The target is the copper resistance protein CopC from Acetobacteraceae, possibly a single domain of it.

Target sequence: MNSQPGADATTAAPGDIELRFSEAPLARLSGVELQTASGAVIPVSSKGMDKNMLVVIPQHPLKTGSYTVKWHVVTADTHRTQGAFAFTVR

Starting binder sequence: GILYDVYINGERFIAGAVIEAPDADDPGERWVYFIFPAKYRDALERHRRKKPARISVTLPGGRKIRATMNYVNAPDDDDDDEVTVEAEIDPN

The predicted pose of the binder on its target:
């Protein structure tokens, strides 16, 4: 899995968060959650793109601070994988 | 197709599909996905926030699944009429 923002990156507030996977996710069974450093869940929407990508769009512009992205993916063989990464908005 | 009576904190919802998936790294972690009409989105999200959101369903053949809701994946635009719930199947 590769992401933009990258894991542990410090960046200006992104308009979206992009996660690219080596195996195509079933977008309807897959999901991404965005949290503040305190663990509060930030409202987002997500969608599949380009076969192998999930795009996460925050409802509101992200403020300065640290964020955790938690994700799960189900592939066509009905196996689940999961992970997390963090980034910082300056 | 088959419809499923899914109870979440005792409230009845009707799902169009129930799909089980093992975790690739830990097969003992068992996950289940419920596909609902999008009209249930707000009610499902309210249950998810109440932690724990306990789910039960009886499958064809009588097998029962008890699970705890983890995630609600709502469609991101107006061209999808379904919402998916991910839940972790409770240990024995």
């Amino acid at each position: 899995m590769n992401s933009q923002p990258g894991a542990d990156a410090t960046t200006a507030a992104p308009g979206d968060i992009e996660l690219r996977f080596s195996e195509a996710p079933l977008a309807r069974l897959s999901g991404v959650e965005l949290q503040t450093a305190s663990g509060a869940v930030i409202p987002v929407s997500s969608k599949g793109m380009d076969k192998n990508m999930l795009v996460v769009i925050p409802q509101h512009p992200l403020k300065t601070g640290s964020y955790t992205v938690k994700w799960h993916v189900v592939t066509a063989d009905t196996h689940r994988t999961q992970g997390a990464f963090a980034f910082t908005v300056r | 197709g088959i419809l499923y009576d899914v109870y979440i904190n005792g409230e009845r919802f009707i799902a169009g599909a129930v799909i089980e998936a093992p975790d690739a790294d830990d097969p003992g972690e068992r996950w289940v996905y419920f596909i609902f009409p999008a009209k249930y989105r707000d009610a499902l999200e309210r249950h998810r926030r109440k932690k724990p959101a306990r789910i039960s369903v009886t499958l064809p053949g009588g097998r029962k699944i008890r699970a705890t809701m983890n995630y609600v994946n709502a469609p991101d635009d107006d061209d999808d009429d379904e919402v998916t719930v991910e839940a972790e199947i409770d240990p024995n």

Every structure and outcome here reflects a computer model's view of the interface, not a laboratory measurement.

## Mutant 1

The starting design, our current lead, receives A21F, R48D and N73E. Binder A21 on strand 2 rests against target V74, helical R48 grazes target E33, and loop residue N73 hydrogen-bonds to the target backbone at A27 and S30. Does this mutant improve predicted binding?

Prediction: No, it is a large regression. No reliable pose emerges. Crowding by phenylalanine or repulsion between acids could contribute, but the substitutions cannot be judged separately.

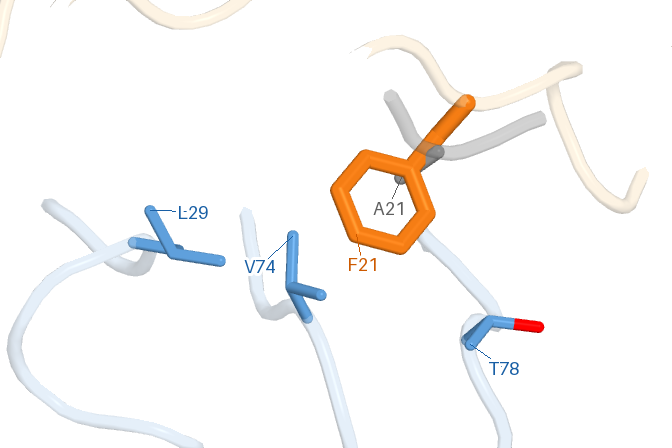
A21F near target L29, V74 and T78, with the old side chain gray, the new one orange and target residues blue. Dashes in these pictures mark polar contacts in a single prediction; the description keeps to bonds found in a majority of the models.

## Mutant 2

This mutant combines E20D, W31R and E86M. Binder E20 brushes target T78, and W31 lies against target R80. E86, on strand 6, packs against and hydrogen-bonds to target H72 while forming a salt bridge with R80. Is binding expected to hold, rise or fall?

Prediction: It is likely to fall sharply. The model cannot place the binder with confidence. Trading an acid for methionine and adding a positive charge plausibly makes a poor partner for target R80.

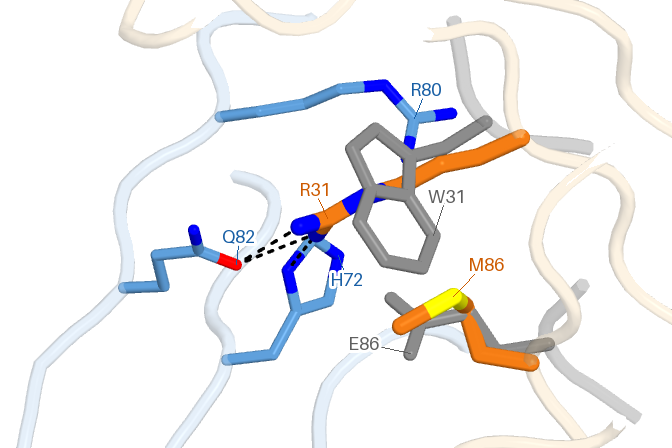
W31R and E86M with target H72, R80 and Q82.

## Mutant 3

Next come D23E, W31M and Y71L. Binder D23 pairs with the charge of target R80, which W31 also touches. Y71, on strand 5, covers target G31, V32 and H72 and hydrogen-bonds to the V32 backbone. Could these substitutions weaken the modelled interaction?

Prediction: Yes, they likely weaken it. The pose is uncertain. Losing the aromatic rings and tyrosine's hydroxyl may matter, though no substitution is isolated.

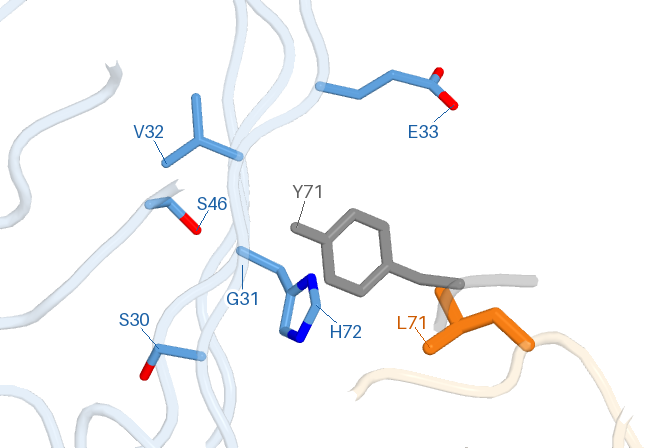
Y71L beside target G31, V32, E33 and H72.

## Mutant 4

E86I alone changes the binder glutamate that engages target H72 and R80. Is this mutant predicted to be the better binder?

Prediction: No, it is predicted to be far worse, with no dependable pose. Isoleucine can neither accept a hydrogen bond nor pair with arginine, suggesting that the carboxylate is important.

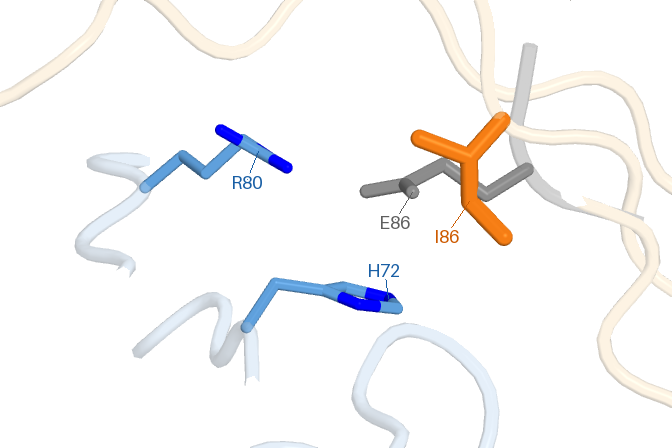
E86I with target H72 and R80.

## Mutant 5

Here the substitutions are I19M, Y33R and E86R. Binder I19 touches target L29. Y33, on strand 3, packs against target L29 and V74 and hydrogen-bonds to R80, the salt-bridge partner of E86. Would this mutant be expected to beat the current lead?

Prediction: Probably not; it would fall far short. No convincing complex forms. The new arginines may repel target R80, although their shares of the damage are unknown.

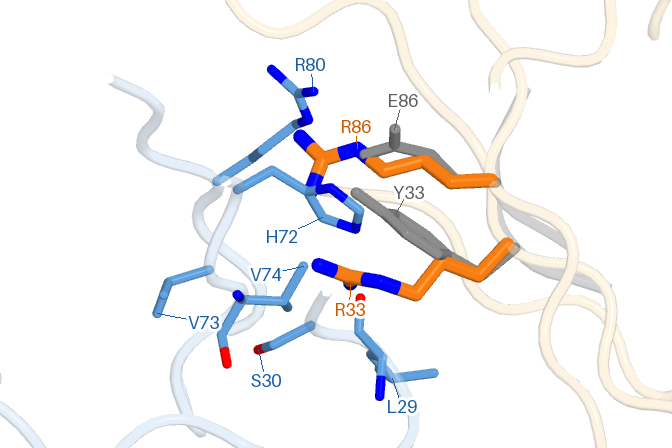
Y33R and E86R, laid onto the earlier design's pose, with target L29, H72, V74 and R80.

## Mutant 6

N73Y replaces the binder loop asparagine that hydrogen-bonds to the backbone of target A27 and S30. What is the expected effect on binding?

Prediction: It is expected to diminish binding. The binder's placement becomes uncertain, perhaps because a large ring fits poorly where a compact amide approaches the target backbone.

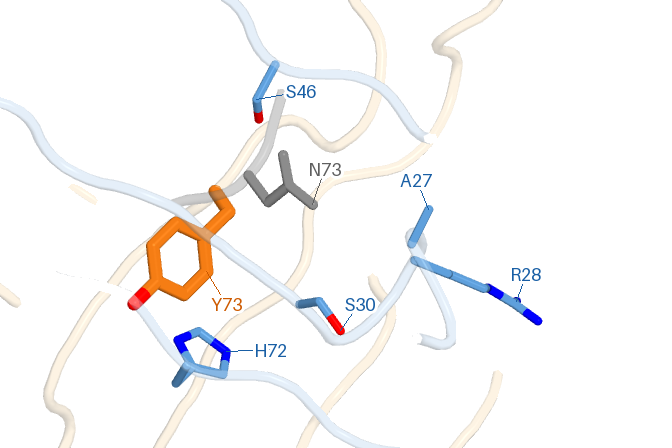
N73Y near target A27, R28 and S30.

## Mutant 7

E86F puts an aromatic ring in place of the binder acid facing target H72 and R80. Is that an improvement in predicted binding?

Prediction: No, it is a major regression, without a trustworthy pose. A ring could in principle stack on histidine or arginine, but every replacement tried here removes the negative charge, and packing apparently cannot make up for it.

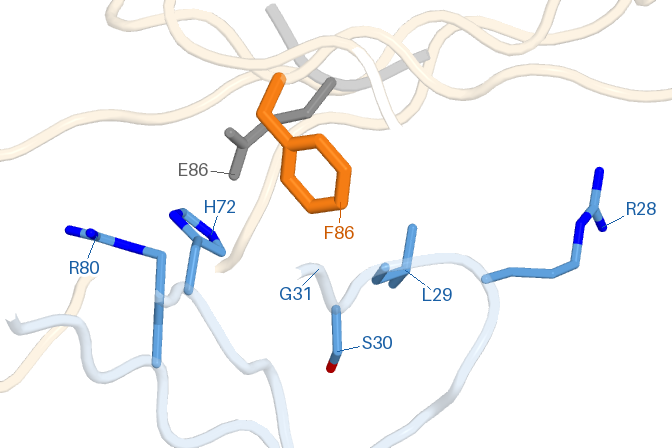
E86F with target L29, H72 and R80.

## Mutant 8

A17E changes a strand 2 alanine of the binder that has no consistent contact with the target. Should we expect it to keep, gain or lose binding?

Prediction: It is likely to gain a great deal. E17 forms a salt bridge with target R28, which binder E82 already engages in the starting design. Binder Y33 also gains packing on target H72, and A74 on target V44 and S45. The added charge pairing probably steadies the whole pose. This mutant becomes the current lead.

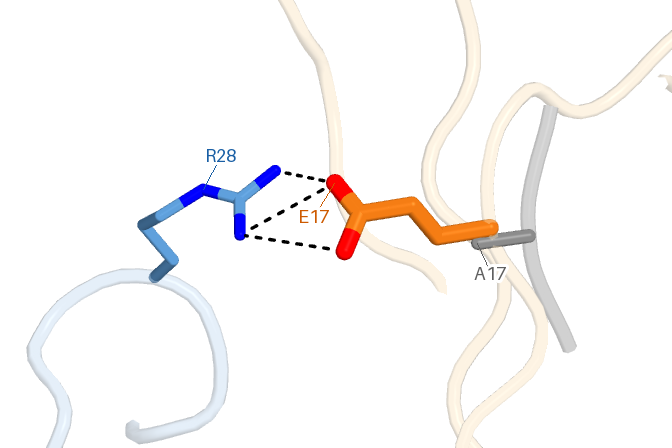
A17E with target R28.

## Mutant 9

With A17E in place, D79F alters a binder loop aspartate that makes no lasting target contact. Could it weaken the modelled interaction?

Prediction: Yes, it likely weakens it greatly. F79 packs against target R28, but binder A74 leaves target V44, P75 loses its backbone hydrogen bond to target S46, and D78 loses its salt bridge to target K47. The new contact may pull the loop out of position.

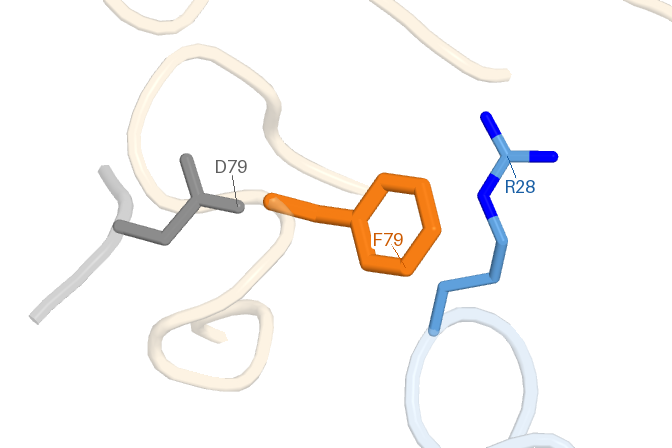
D79F with target R28, the old binder laid onto the new pose.

## Mutant 10

Consider D23Y, A24E and A74I together. Binder D23 forms a salt bridge with target R80, A24 bonds to R80 backbone to backbone, and A74 nestles against target V44 and S45. Is this predicted to be the better binder?

Prediction: No, it is predicted to be much worse. Y23 trades the salt bridge for packing on target T81 and Q82, while E24 keeps the backbone bond and touches T81. I74 only skims the target, and the loop's bonds to target S46 and K47 vanish. Isoleucine may be too bulky there, but it is not tested alone.

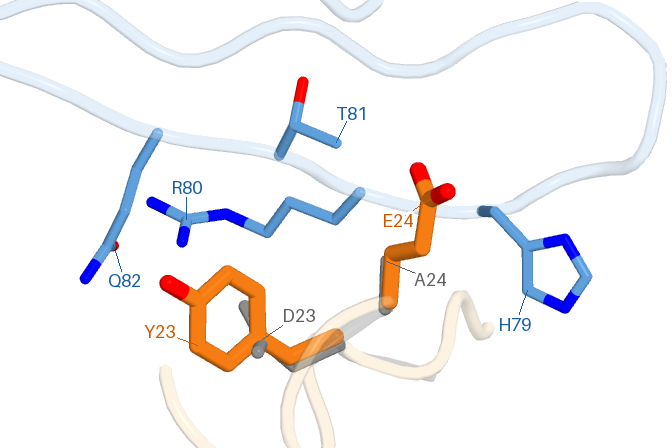
A24E and D23Y with target R80, T81 and Q82.

## Mutant 11

N73I revisits the binder asparagine, which in the current lead only lightly touches target R28 and S30. If built, would this mutant be expected to bind better?

Prediction: Probably not; it would trail by a wide margin. I73 packs on target L29, and binder E29 and D76 pick up target Q82 and S45, respectively. However, binder Y71 loses its packing on target G31 and H72, and A74 slips off target V44. As with tyrosine, a bulkier, less polar residue here seems to disturb the fit.

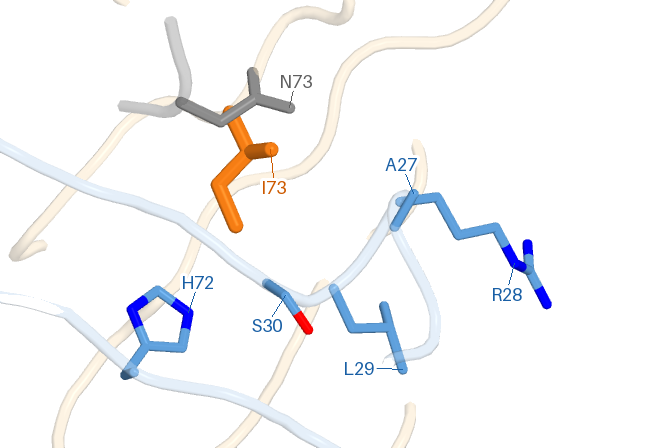
N73I with target R28, L29 and S30.

## Mutant 12

This mutant carries P22K, P75R and D77E. Binder P22 on strand 2 and P75 in the loop make backbone hydrogen bonds to target R80 and S46, respectively, and D77 hydrogen-bonds to target S45. What effect on binding should we expect?

Prediction: The set is expected to enhance binding. The old bonds persist, K22 adds a backbone bond to target T78, and E77 adds packing on S45 and a backbone bond to S46. Binder R48 gains a salt bridge to target E33, although the D23 and D78 salt bridges and Y33's packing on target H72 are lost.

Unlike proline, lysine has a backbone NH to donate, which may extend the strand pairing, but the credit belongs to the set. It joins A17E in the current lead.

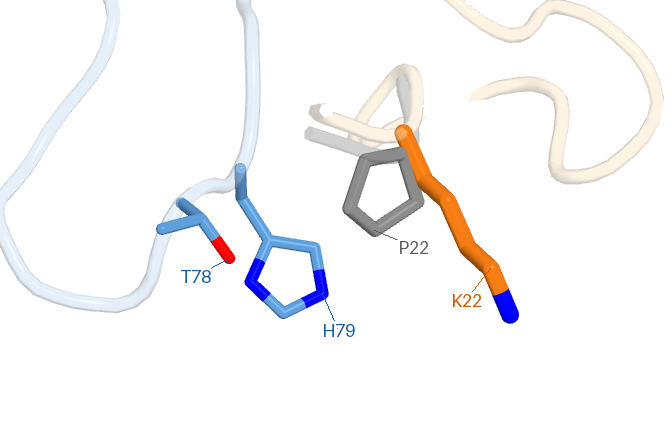
P22K beside target T78 and H79.

## Mutant 13

Now take A24D, Y33D and T84W. Binder A24 bonds to the backbone of target R80, Y33 contacts target L29, V74 and R80, and T84 on strand 6 hydrogen-bonds to the backbone of target R28. Does predicted binding improve?

Prediction: No, it regresses badly, and no credible pose remains. Aspartate would cover the nonpolar patch poorly and tryptophan may not fit, though either explanation is untested alone.

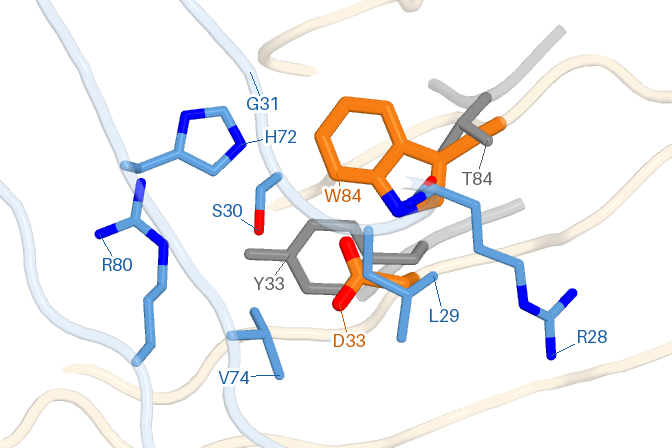
T84W and Y33D with target R28, L29, V74 and R80.

## Mutant 14

K22S shortens the binder residue whose backbone bonds to target T78 and R80. Is binding expected to stay level, strengthen or weaken?

Prediction: It is likely to stay about level. S22 makes the same bonds, suggesting that the backbone matters here more than lysine's charge or length. The current lead keeps K22.

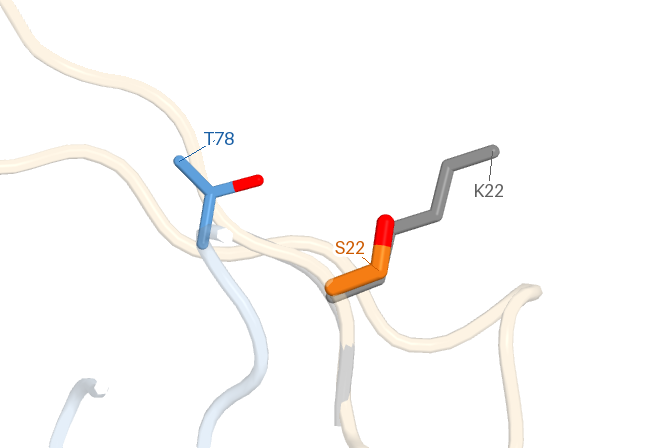
K22S with target T78.

## Mutant 15

A74D changes the binder loop alanine that sits against target V44 and S45. Might the modelled interaction suffer?

Prediction: Yes, it likely does. D74 makes only glancing contact. Binder R75 loses its backbone bond to target S46, E77 its hydrogen bond to target S45, and R48 its salt bridge, while T84 gains packing on target L29. Together with the isoleucine mutant, this suggests that the spot favors a very small side chain.

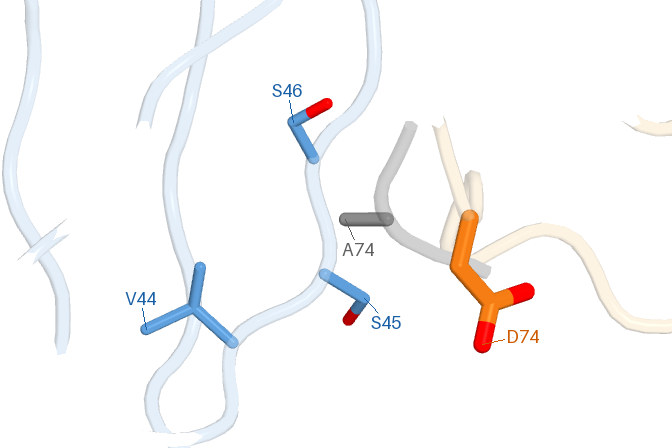
A74D with target V44, S45 and S46.

## Mutant 16

The substitutions are E20I, D23H and E82R. Binder E20 and D23 now just brush target T78 and R80, respectively, while E82 on strand 6 forms a salt bridge with target R28. Does the prediction favor this mutant?

Prediction: No, it is predicted to bind far worse. I20 remains marginal, H23 packs on target R80, and A21 gains packing on target V74, but R82 has no stable contact. Reversing the charge opposite target R28 is a plausible cause, though not an isolated one.

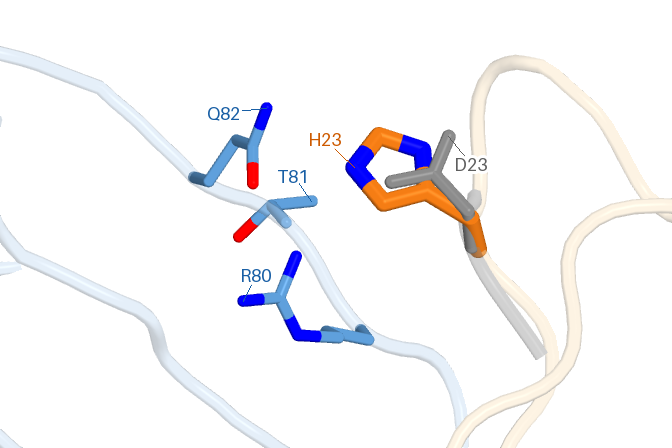
D23H with target R80, T81 and Q82.

## Mutant 17

Y71S replaces the binder tyrosine that spans target G31, V32 and H72 and bonds to the V32 backbone. Would you expect it to outperform the current lead?

Prediction: Probably not; it would fall well behind. S71 scarcely reaches target H72, binder A74 loses its packing, and R48 loses its salt bridge. New packing by binder A21, Y33 and R75 does not compensate. Serine keeps a hydroxyl and the earlier leucine keeps some bulk, but the site appears to need tyrosine's ring and reach.

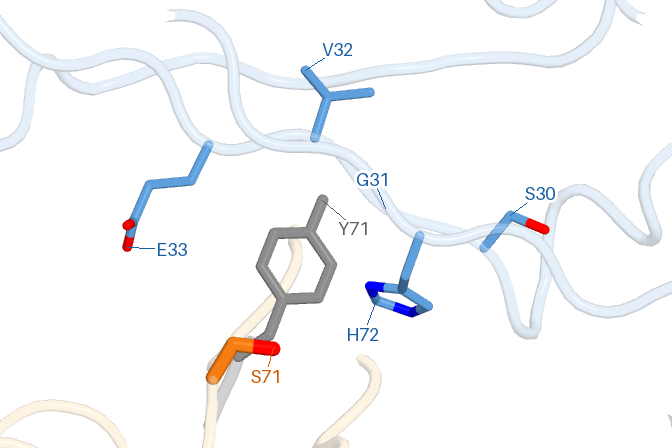
Y71S with target G31, V32, E33 and H72.

## Mutant 18

D78I alters a binder loop aspartate that now only grazes target K47 and G48. In short, what is its expected effect on binding?

Prediction: It is expected to have little or no effect. I78 makes no persistent contact, and binder E77 loses its packing on target S45. The position seems peripheral, and the current lead keeps D78.

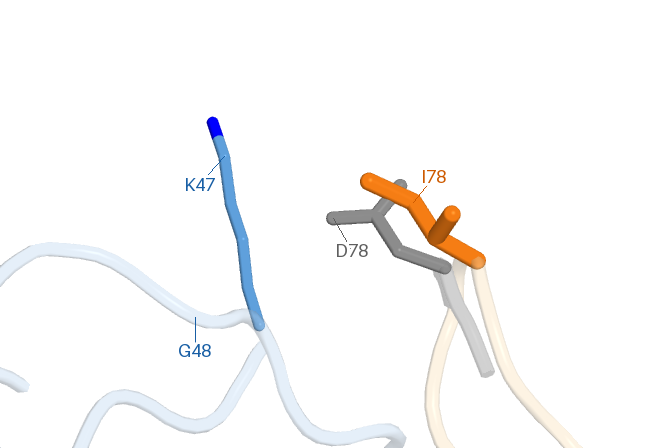
D78I near target K47 and G48.

## Mutant 19

This mutant combines A21G, N73K and E82A. Binder A21 lightly touches target V74, T78 and R80, N73 brushes target R28, and E82 pairs with R28's charge. Is it an improvement in predicted binding?

Prediction: No, it is a regression. K73 packs on target R28 and bonds to the A27 and S30 backbone, and E86 gains packing on target R80. But G21 only grazes target T78, A82 loses the salt bridge, Y33 loses its hydrogen bond, and E77 its packing. Losing the acid at 82 may contribute, as in mutant 16.

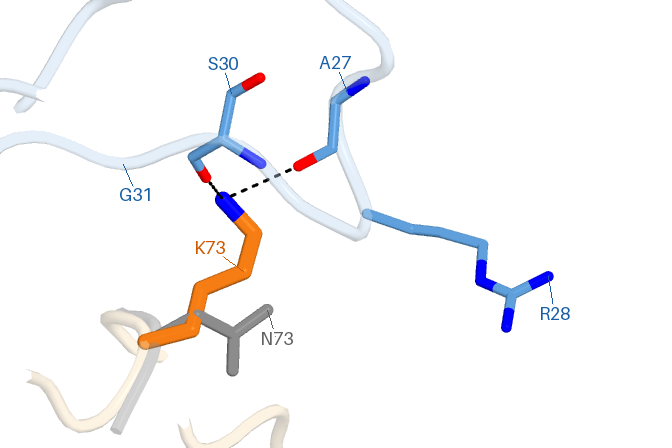
N73K with target A27, R28 and S30.

## What this target favors

The best design is mutant 12, carrying A17E, P22K, P75R and D77E. It has a confidently modelled interface and is predicted to bind far better than the start.

Final binder sequence: GILYDVYINGERFIAGEVIEAKDADDPGERWVYFIFPAKYRDALERHRRKKPARISVTLPGGRKIRATMNYVNARDEDDDDEVTVEAEIDPN

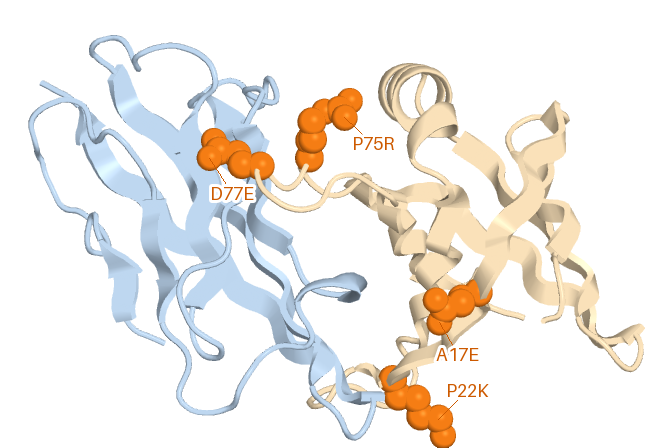
The final complex, with the target pale blue, the binder pale orange and side chains that differ from the start as orange spheres.

The predictions favor acids opposite the target's arginines: binder E17 and E82 for target R28, and E86 for target R80 and H72. Single substitutions support E17 and E86, while the evidence for E82 comes from combinations. Binder R48 supplies the complementary charge for target E33.

They also favor tyrosine at binder position 71, across target G31, V32 and H72. Binder I19 and Y33 cover target L29, with Y33 reaching V74 and joining W31 at R80, and T84 bonds to the target R28 backbone. None of these last four positions is changed alone.

Backbone pairing holds binder 22 and 24 against target T78 and R80, with lysine or serine serving equally at 22. It also holds binder 75 and 77 against target S46, in a loop that fares best with a compact N73 and a tiny A74. The predictions argue against removing the key acids, shrinking Y71, enlarging 73 or 74, or putting a large nonpolar ring at 79, where a new contact comes at the expense of established ones.